Researcher: Which surface of the target does this nanobody cover?

The target is an alphaherpesvirus uracil-DNA glycosylase: MPYTRHALREYERRSRVEQVLPPKADIFAWTRYAAPEDIKVVILGQDPYHSRGQAHGLAFSVNRGVPVPPSLQNIYAAVQKNFPGAPRPSHGCLEDWARRGVLLLNTSLTVRSGAPGSHSSLGWGRLVHAVLARLSAESGPLVFMLWGAHAQRAFGAAGKRHLVLTYSHPSPLSRAPFVHCTHFAEANAFLEQHGRGGVDWSIV

The starting nanobody is: EVQLVESGGGLVQTGDSLRLSCAASGSTSGVDQSAWFRQAPGKQRELVARVSSDGSTSYADFAKVRFTISRDTAKQTVYLQMSSLRPEDTAVYYCAVDISNLLYWGQGTQVTVSS

Here is the predicted structure of the unmutated complex.
């Protein structure tokens, strides 16, 4: 893909003069947990966490041993409200969601350490758009979860067979508290209606 | 590293106006939400106003008429314009910003309104 070559070329140029996150091996981690045909849900993030040791290539996810960030704490609270009795995870690693068909995709795949948004023009946006367009065209019915204005603006059109869910960003500063977001239950109802089975949103 | 620096506080008289500023260092984008909070002595910190990346705003009831929150994205600065100040507005005012899912707070700026 020409978008991939361009973005990687710019990444290599930047990595020679600045610390880039996540580590190179993790930039495409979002591709390695489920086959494209097994993807059920897409969650869009903006860019990787910009402090060393946090990001590992999955949107909203942090490495084990890293404190759970405030937005992810709110996501966990919403999951518990959607599914009473769900355990509260003590870590922020979302690899189990990725294995279960949740695509955790940032619209910028890299960032300079300490400088959020610094790679937003590096060319990742065109690559991510192409990936989403292809997934939408070639997959069974999907659920897209678009939290906040950035994700909603970054998302293109989806085919009519897909479910597109919008809500406020999970930030503690958002006007609508994220704990009331019902997207997890709505996604499961949709997926079950279409014979795909729901997602087990629990994390241990 | 991202740091928030508030300025513009001080001692003023009832009826005066003040403009608080919150400058973010080290960030050019990724700001989802910005907000001002305040904390009077012996009271809990309370929301004053918020503004999202799409420009939409919301205000606490006490602030809706007299205070205006705004952003200058080119300067990476959030403002709180306060007018018709009253003694009950006396508090430490804190800036808060969510940047790429991380929440940052400033150290606060004192506003004191005398009769």
């Amino acid at each position: 893909m020409p978008y991939t070559r361009h973005a990687l070329r710019e990444y290599e140029r930047r990595s020679r003069v600045e610390q880039v996150l996540p580590p190179k091996a993790d930039i495409f981690a979002w591709t390695r947990y489920a086959a494209p045909e097994d993807i059920k849900v897409v969650i869009l993030g903006q860019d990787p966490y910009h402090s060393r040791g946090q990001a590992h290539g999955l949107a909203f996810s942090v490495n084990r041993g890293v404190p759970v960030p405030p937005s992810l704490q709110n996501i966990y609270a919403a999951v518990q409200k959607n599914f009473p009795g769900a355990p509260r995870p003590s870590h922020g690693c979302l690899e189990d969601w990725a294995r279960r068909g949740v695509l955790l995709l940032n619209t910028s795949l890299t960032v300079r350490s300490g400088a959020p948004g610094s790679h937003s023009s590096l060319g990742w946006g065109r690559l991510v758009h192409a990936v989403l367009a292809r997934l939408s065209a070639e997959s069974g019915p999907l659920v897209f979860m678009l939290w906040g204005a950035h994700a909603q603006r970054a998302f293109g059109a989806a085919g009519k067979r897909h479910l597109v869910l919008t809500y406020s960003h999970p930030s503690p500063l958002s006007r609508a508290p994220f704990v009331h977001c019902t997207h997890f239950a709505e996604a499961n109802a949709f997926l079950e209606q279409h014979g795909r089975g729901g997602v087990d949103w629990s994390i241990v | 590293e991202v740091q928030l620096v508030e300025s513009g506080g001080g001692l003023v008289q009832t009826g005066d106006s003040l403009r608080l500023s919150c400058a973010a260092s080290g960030s050019t984008s990724g700001v989802d939400q910005s907000a001002w909070f305040r904390q009077a002595p012996g009271k809990q910190r309370e929301l004053v106003a918020r503004v999202s990346s799409d420009g939409s705003t919301s205000y606490a009831d006490f602030a809706k008429v007299r205070f205006t929150i705004s952003r200058d994205t080119a300067k990476q600065t959030v403002y709180l314009q306060m007018s018709s100040l009253r003694p009950e507005d006396t508090a430490v005012y804190y800036c808060a910003v969510d940047i790429s899912n991380l929440l940052y707070w400033g150290q606060g700026t004192q506003v004191t309104v005398s009769s």

Modeller: Mostly loops. Numbering sequentially along each chain, the binder's CDR3 meets target Asp47, Tyr49, His50 and Ser71, while several binder side chains gather around target Leu173. The structures and binding effects, however plausible, are computed rather than measured.

Researcher: In the first round, would a binder with Gly30Met and Gln33His be preferred over the start?

Modeller: Yes, it is predicted to bind better, and both mutations carry forward. In CDR1, Met30 rests against target Gln46, which glycine only grazed. His33 keeps glutamine's contacts with target Leu173 and Ser174 and adds His169 and Ser171. Fuller packing at either position may explain the gain.

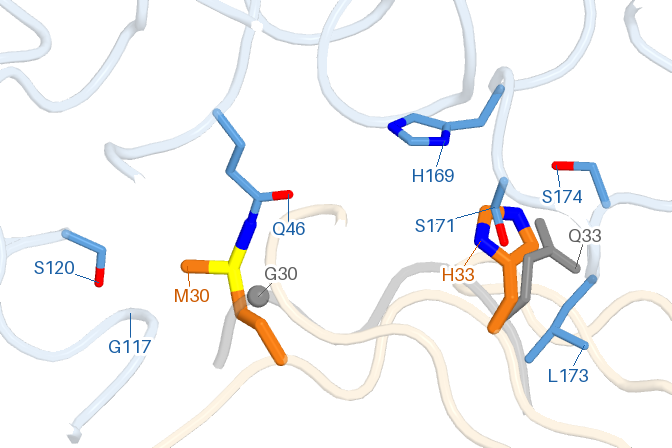
Gln33His and Gly30Met, with old side chains gray and new ones orange, and target residues including Gln46, His169 and Leu173 in blue. Each close-up shows one of several predicted models, with close polar atoms joined by dashes; the text follows the consensus of the predictions, so the two can differ.

Researcher: Is the variant with Asp32Glu, Ser53Ile and Ser100Ala worse than the best design so far?

Modeller: No, predicted binding is comparable, and the mutations are not kept. Glu32 in CDR1 gains a hydrogen bond to the target's Ala149 backbone, Ala100 in CDR3 loses serine's bond to target Asp47, and Ile53 in CDR2 makes little contact. Gain and loss may cancel.

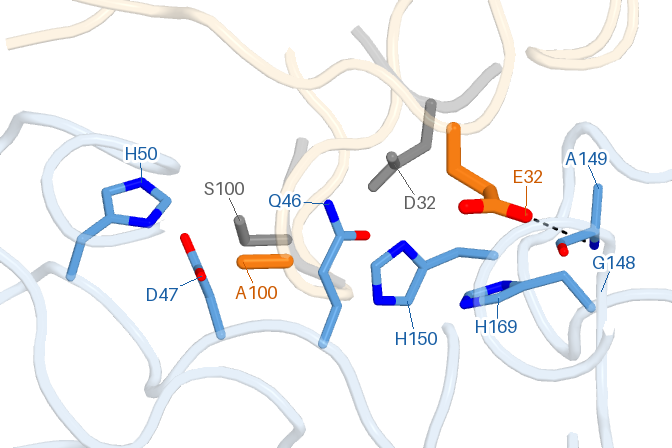
Ser100Ala and Asp32Glu, with target Asp47, Ala149 and His169.

Researcher: His33Lys with Leu102Ile: keep or toss?

Modeller: Toss; predicted binding worsens. His33 lay against the target loop around Leu173, and CDR3's Leu102 against target Tyr49 and His50. The variant has no reliable pose, so a poor fit for the flexible charge or the altered branching is only an inference.

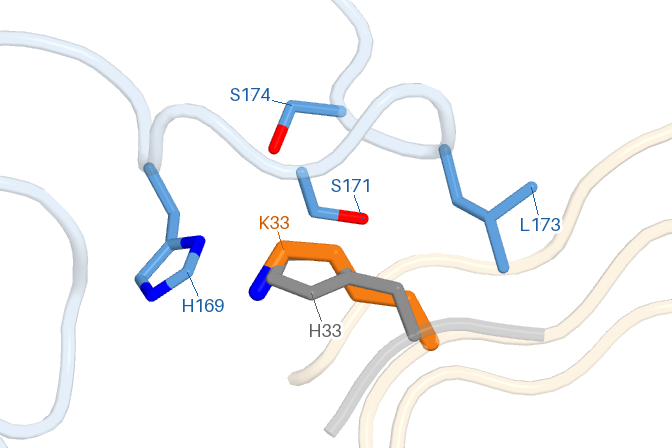
His33Lys, with target His169, Ser171, Leu173 and Ser174.

Researcher: Is binding preserved, improved or reduced following Ser29Thr, Ala35Asn and Asp98Asn?

Modeller: Greatly reduced in the prediction, so all are dropped. Ser29 hydrogen-bonded to the target's Gly117 backbone and CDR3's Asp98 to target Ser171, while CDR1's Ala35 brushed target Leu173. The new arrangement is uncertain, but a larger polar group may sit badly beside that leucine.

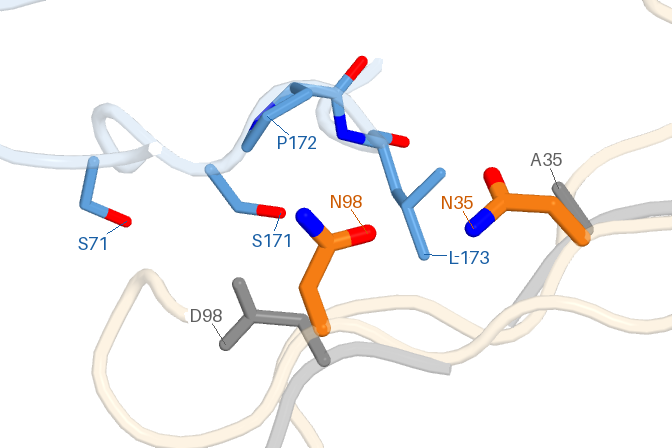
Asp98Asn and Ala35Asn overlaid on the earlier pose, with target Ser171 and Leu173.

Researcher: Suppose Ile99Val and Asn101Asp are introduced. What happens?

Modeller: Binding is expected to weaken, and neither stays. In CDR3, Ile99 touched target Pro116, and Asn101 hydrogen-bonded to target Ser71 and His169. Valine is shorter and aspartate lacks the amide's hydrogen-bond donor; either could matter, though no dependable structure shows it.

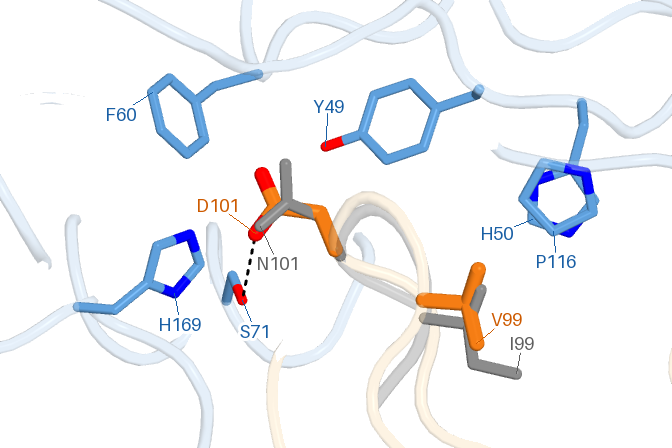
Asn101Asp and Ile99Val, with target Ser71, Pro116 and His169.

Researcher: Would Ala96Trp be preferred over the best design so far?

Modeller: No, the alanine version is predicted to bind far better and remains. Ala96, at the base of CDR3, already touches target Leu173, so there is probably no room for an indole ring. The variant cannot be placed with confidence.

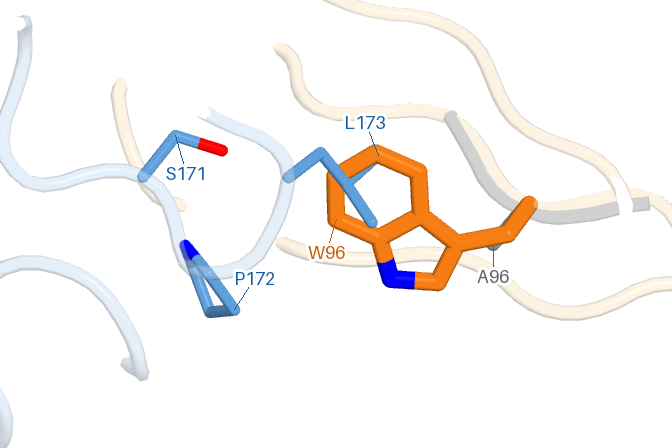
Ala96Trp overlaid on the earlier pose, with target Ser171, Pro172 and Leu173.

Researcher: Do Ser56His, Ser100Asn and Leu102Gln make binding worse?

Modeller: No, it is predicted to be better, and this becomes the best design so far. His56 in CDR2 reaches target Arg175, where serine had no steady contact. Asn100 replaces serine's bond to target Asp47 with bonds to the backbone of Asp47 and Pro48. Gln102 retains leucine's packing against target Tyr49 and His50 and adds a hydrogen bond to target Gln54. Amides seem to suit this polar loop, though no single mutation can take the credit.

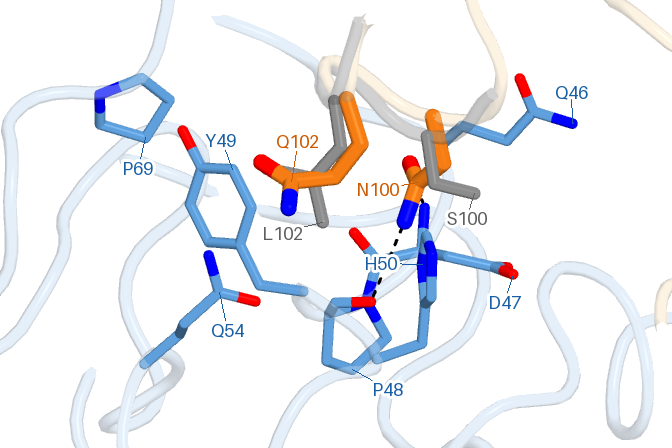
Ser100Asn and Leu102Gln, with target Asp47, Pro48, His50 and Gln54.

Researcher: Thr28Arg, Ser34Asp and Asn101Glu: keep or toss?

Modeller: Toss; computed binding falls sharply, leaving no trustworthy pose. In CDR1, Thr28 bonded to the target backbone at Pro116 and Ser118, and Ser34 grazed target Leu173. Asn101 nestled against target Tyr49, Phe60 and Ser71, where a longer, charged side chain may be hard to bury.

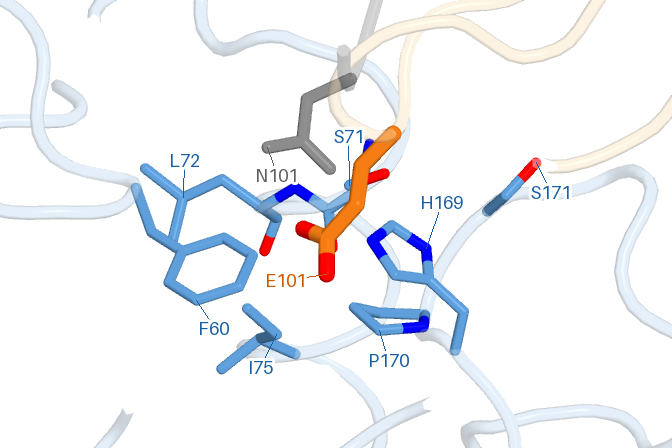
Asn101Glu overlaid on the earlier pose, with target Phe60, Ser71 and His169.

Researcher: Does Ser34Arg preserve, improve or reduce binding?

Modeller: It improves predicted binding and carries forward. The contacts don't explain why: arginine, like serine, hardly meets target Leu173, and some interactions elsewhere disappear, including binder Arg50's bond to that leucine's backbone.

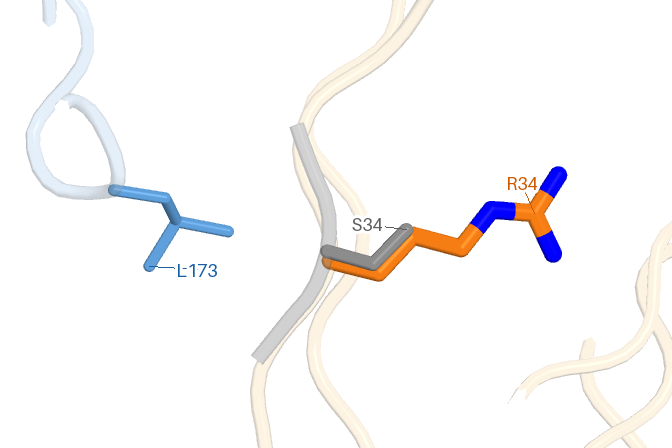
Ser34Arg, with target Leu173.

Researcher: What would happen with Asp98Lys, Gln102His and Tyr104Lys?

Modeller: Binding is expected to weaken greatly, so these CDR3 mutations are dropped. The old hydrogen bonds to target Ser171, Gln54 and His50 all go. His102 now bonds to target Asp47 and Lys104 to the target's Gly114 backbone, but the binder shifts and its Met30 loses its packing. The new bonds apparently cannot compensate.

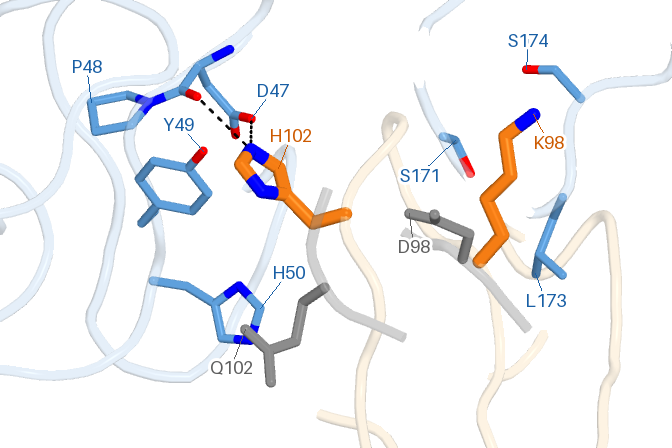
Gln102His and Asp98Lys, with target Asp47, Tyr49, Ser171 and Leu173.

Researcher: Would the variant with Gly26Asp, Arg50Tyr and Asn101Ile be preferred?

Modeller: No, the best design so far is predicted to bind far better. Gly26 in CDR1 had no steady contact, Arg50 in CDR2 bonded to the target's Ser174 backbone, and Asn101 to target Ser71. Isoleucine's side chain cannot hydrogen-bond, a plausible cause, though the variant's placement is unresolved.

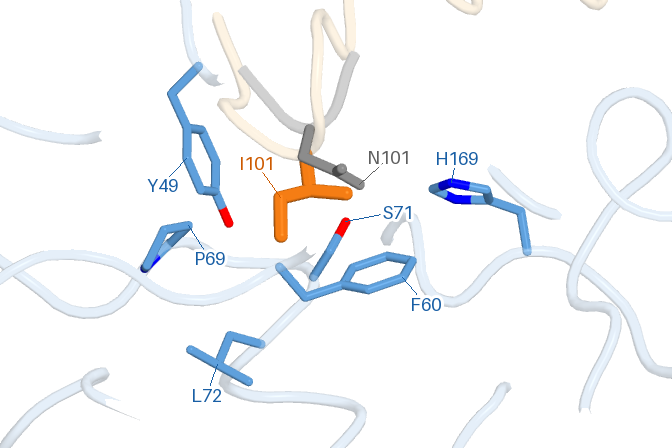
Asn101Ile, with target Tyr49, Phe60 and Ser71.

Researcher: Is binding worse with Ser29Pro, Ala35Asp and Asp98Thr?

Modeller: Yes, far worse as modelled, and none stays. Ser29 only skimmed target Pro116 and Gly117, but Ala35 and Asp98 both pressed against target Leu173, with Asp98 also bonding to Ser171. Without a reliable pose, a charge beside the leucine and a disrupted bond remain suspects only.

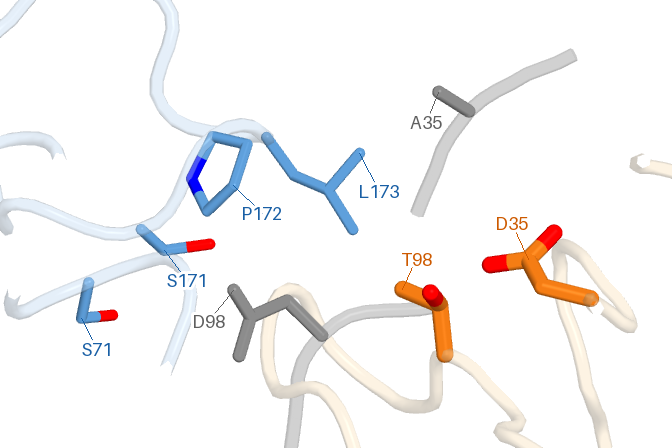
Asp98Thr and Ala35Asp, with target Ser171, Pro172 and Leu173.

Researcher: Arg34Trp: keep or toss?

Modeller: Toss; predicted binding is much worse. Arginine's faint contact with target Leu173 goes, and binder His56 leaves target Arg175. Since neither side chain at position 34 engages the target much, the effect may be indirect, through the binder's loop shape.

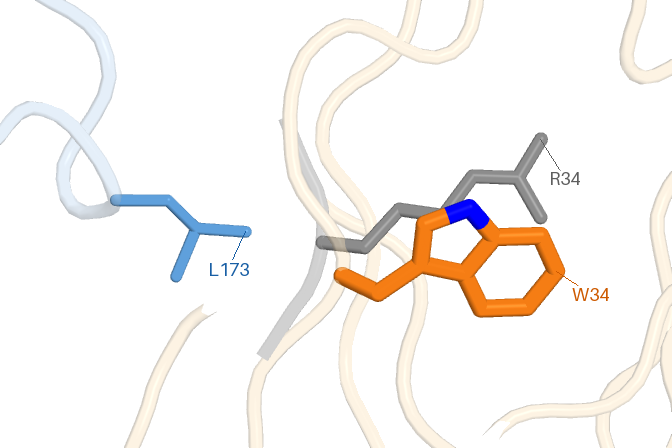
Arg34Trp, with target Leu173.

Researcher: Is binding preserved, improved or reduced after Tyr104Trp?

Modeller: Sharply reduced in the prediction, so tyrosine stays. It hydrogen-bonds to target His50, whereas tryptophan merely leans on it. This lone mutation suggests that a bigger ring cannot replace that bond.

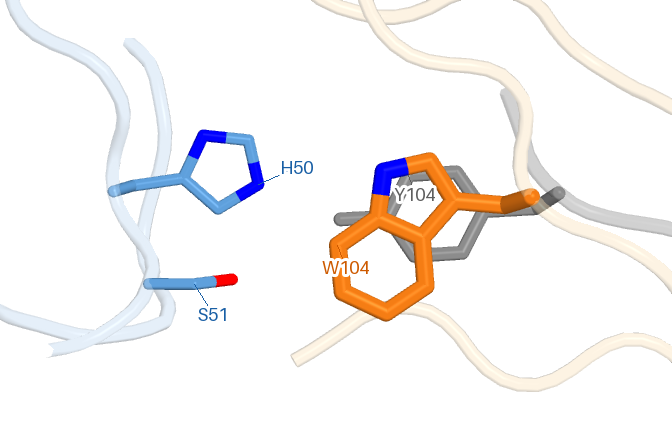
Tyr104Trp, with target His50 and Ser51.

Researcher: Suppose the binder takes Gly26Pro and Asp54Asn. What then?

Modeller: Binding is expected to weaken greatly, and neither is kept. In CDR2, Asp54's salt bridge to target Arg175 gives way to faint contacts with Ala149 and Arg153, and binder His56 also loses Arg175. Pro26 just brushes target Gly114. The lost charge or a stiffened CDR1 could be responsible.

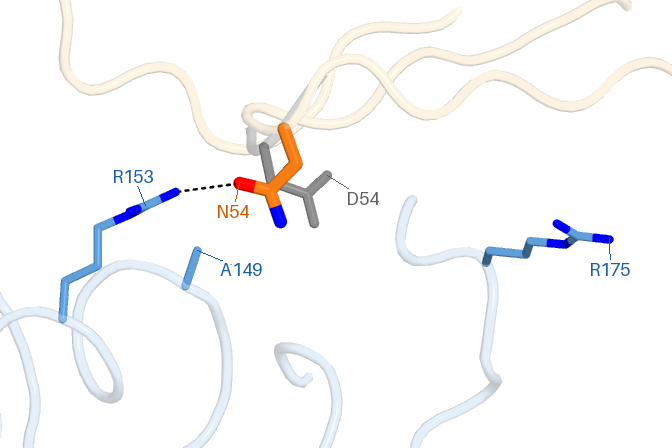
Asp54Asn, with target Ala149, Arg153 and Arg175.

Researcher: Would Met30Phe with Arg50Asp be preferred?

Modeller: No, the best design so far has better predicted binding. Phe30 trades target Pro116 for Ser120 and His150, and Asp50 bonds to the target backbone at Arg175 instead of Ser174. Meanwhile binder His56 loses target Arg175 and binder Gln102 its bond to target Gln54, which may outweigh the new contacts.

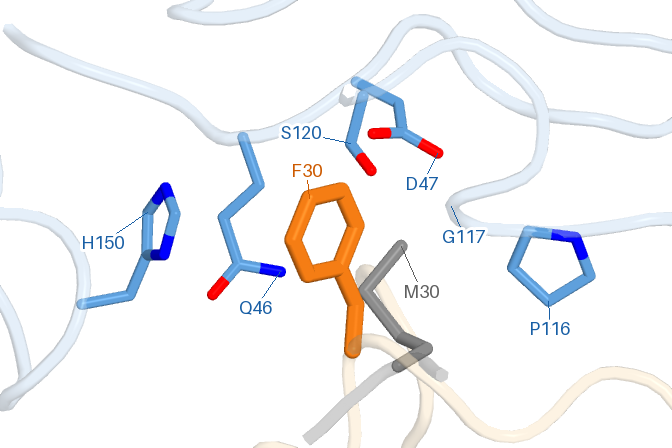
Met30Phe, with target Gln46, Pro116, Ser120 and His150.

Researcher: Is the variant with Val31Pro and Asp54Glu worse at binding?

Modeller: No, it is predicted to be better, and both are kept. Glu54 gives up the salt bridge to target Arg175, settling against target Ala149 and bonding to its backbone, so that bridge appears dispensable. Pro31, like valine, makes little contact but may steady CDR1. Their contributions cannot be separated.

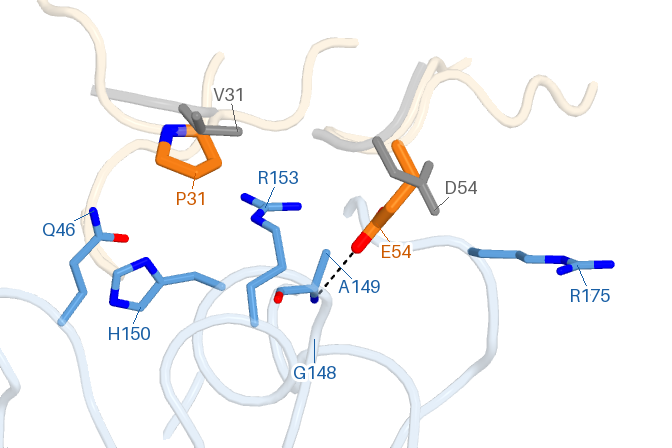
Asp54Glu and Val31Pro, with target Ala149, His150, Arg153 and Arg175.

Researcher: Which design is best overall?

Modeller: That one, carrying Gly30Met, Val31Pro, Gln33His, Ser34Arg, Asp54Glu, Ser56His, Ser100Asn and Leu102Gln. It is predicted to bind far better than the start, with moderate confidence in its interface.

Its sequence is: EVQLVESGGGLVQTGDSLRLSCAASGSTSMPDHRAWFRQAPGKQRELVARVSSEGHTSYADFAKVRFTISRDTAKQTVYLQMSSLRPEDTAVYYCAVDINNQLYWGQGTQVTVSS

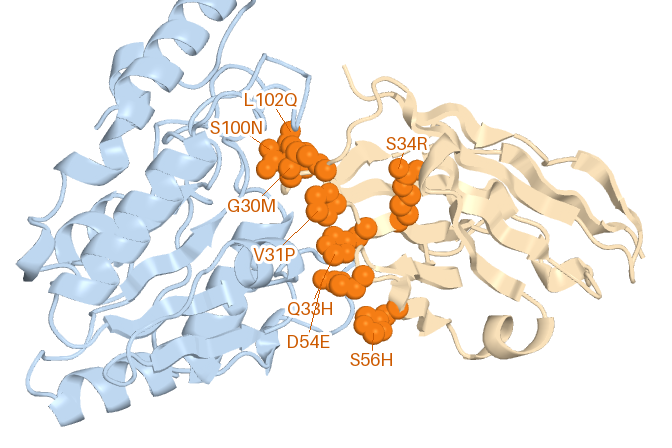
The final complex, with the target pale blue, the binder pale orange and side chains that differ from the start as orange spheres.

Researcher: What does this target want from a binder?

Modeller: The predictions favor a close fit around target Leu173, supplied by binder His33, Ala35, Phe37 and Leu103, with Asp98 bonding to target Ser171. They also favor neutral hydrogen-bonding side chains in CDR3: Asn100, Gln102 and Tyr104 for the target stretch from Asp47 to Gln54, and Asn101 for target Ser71 and His169. Around these, binder Met30 packs against target Gln46, Glu54 against target Ala149, and His56 against target Arg175. Binder Arg34 is favored for reasons the contacts leave open.

Single mutations argue against tryptophan at binder positions 34, 96 and 104. Replacing binder Ala35, Arg50, Asp98 or Asn101 also fares poorly, though always alongside other mutations, so that warning is less certain.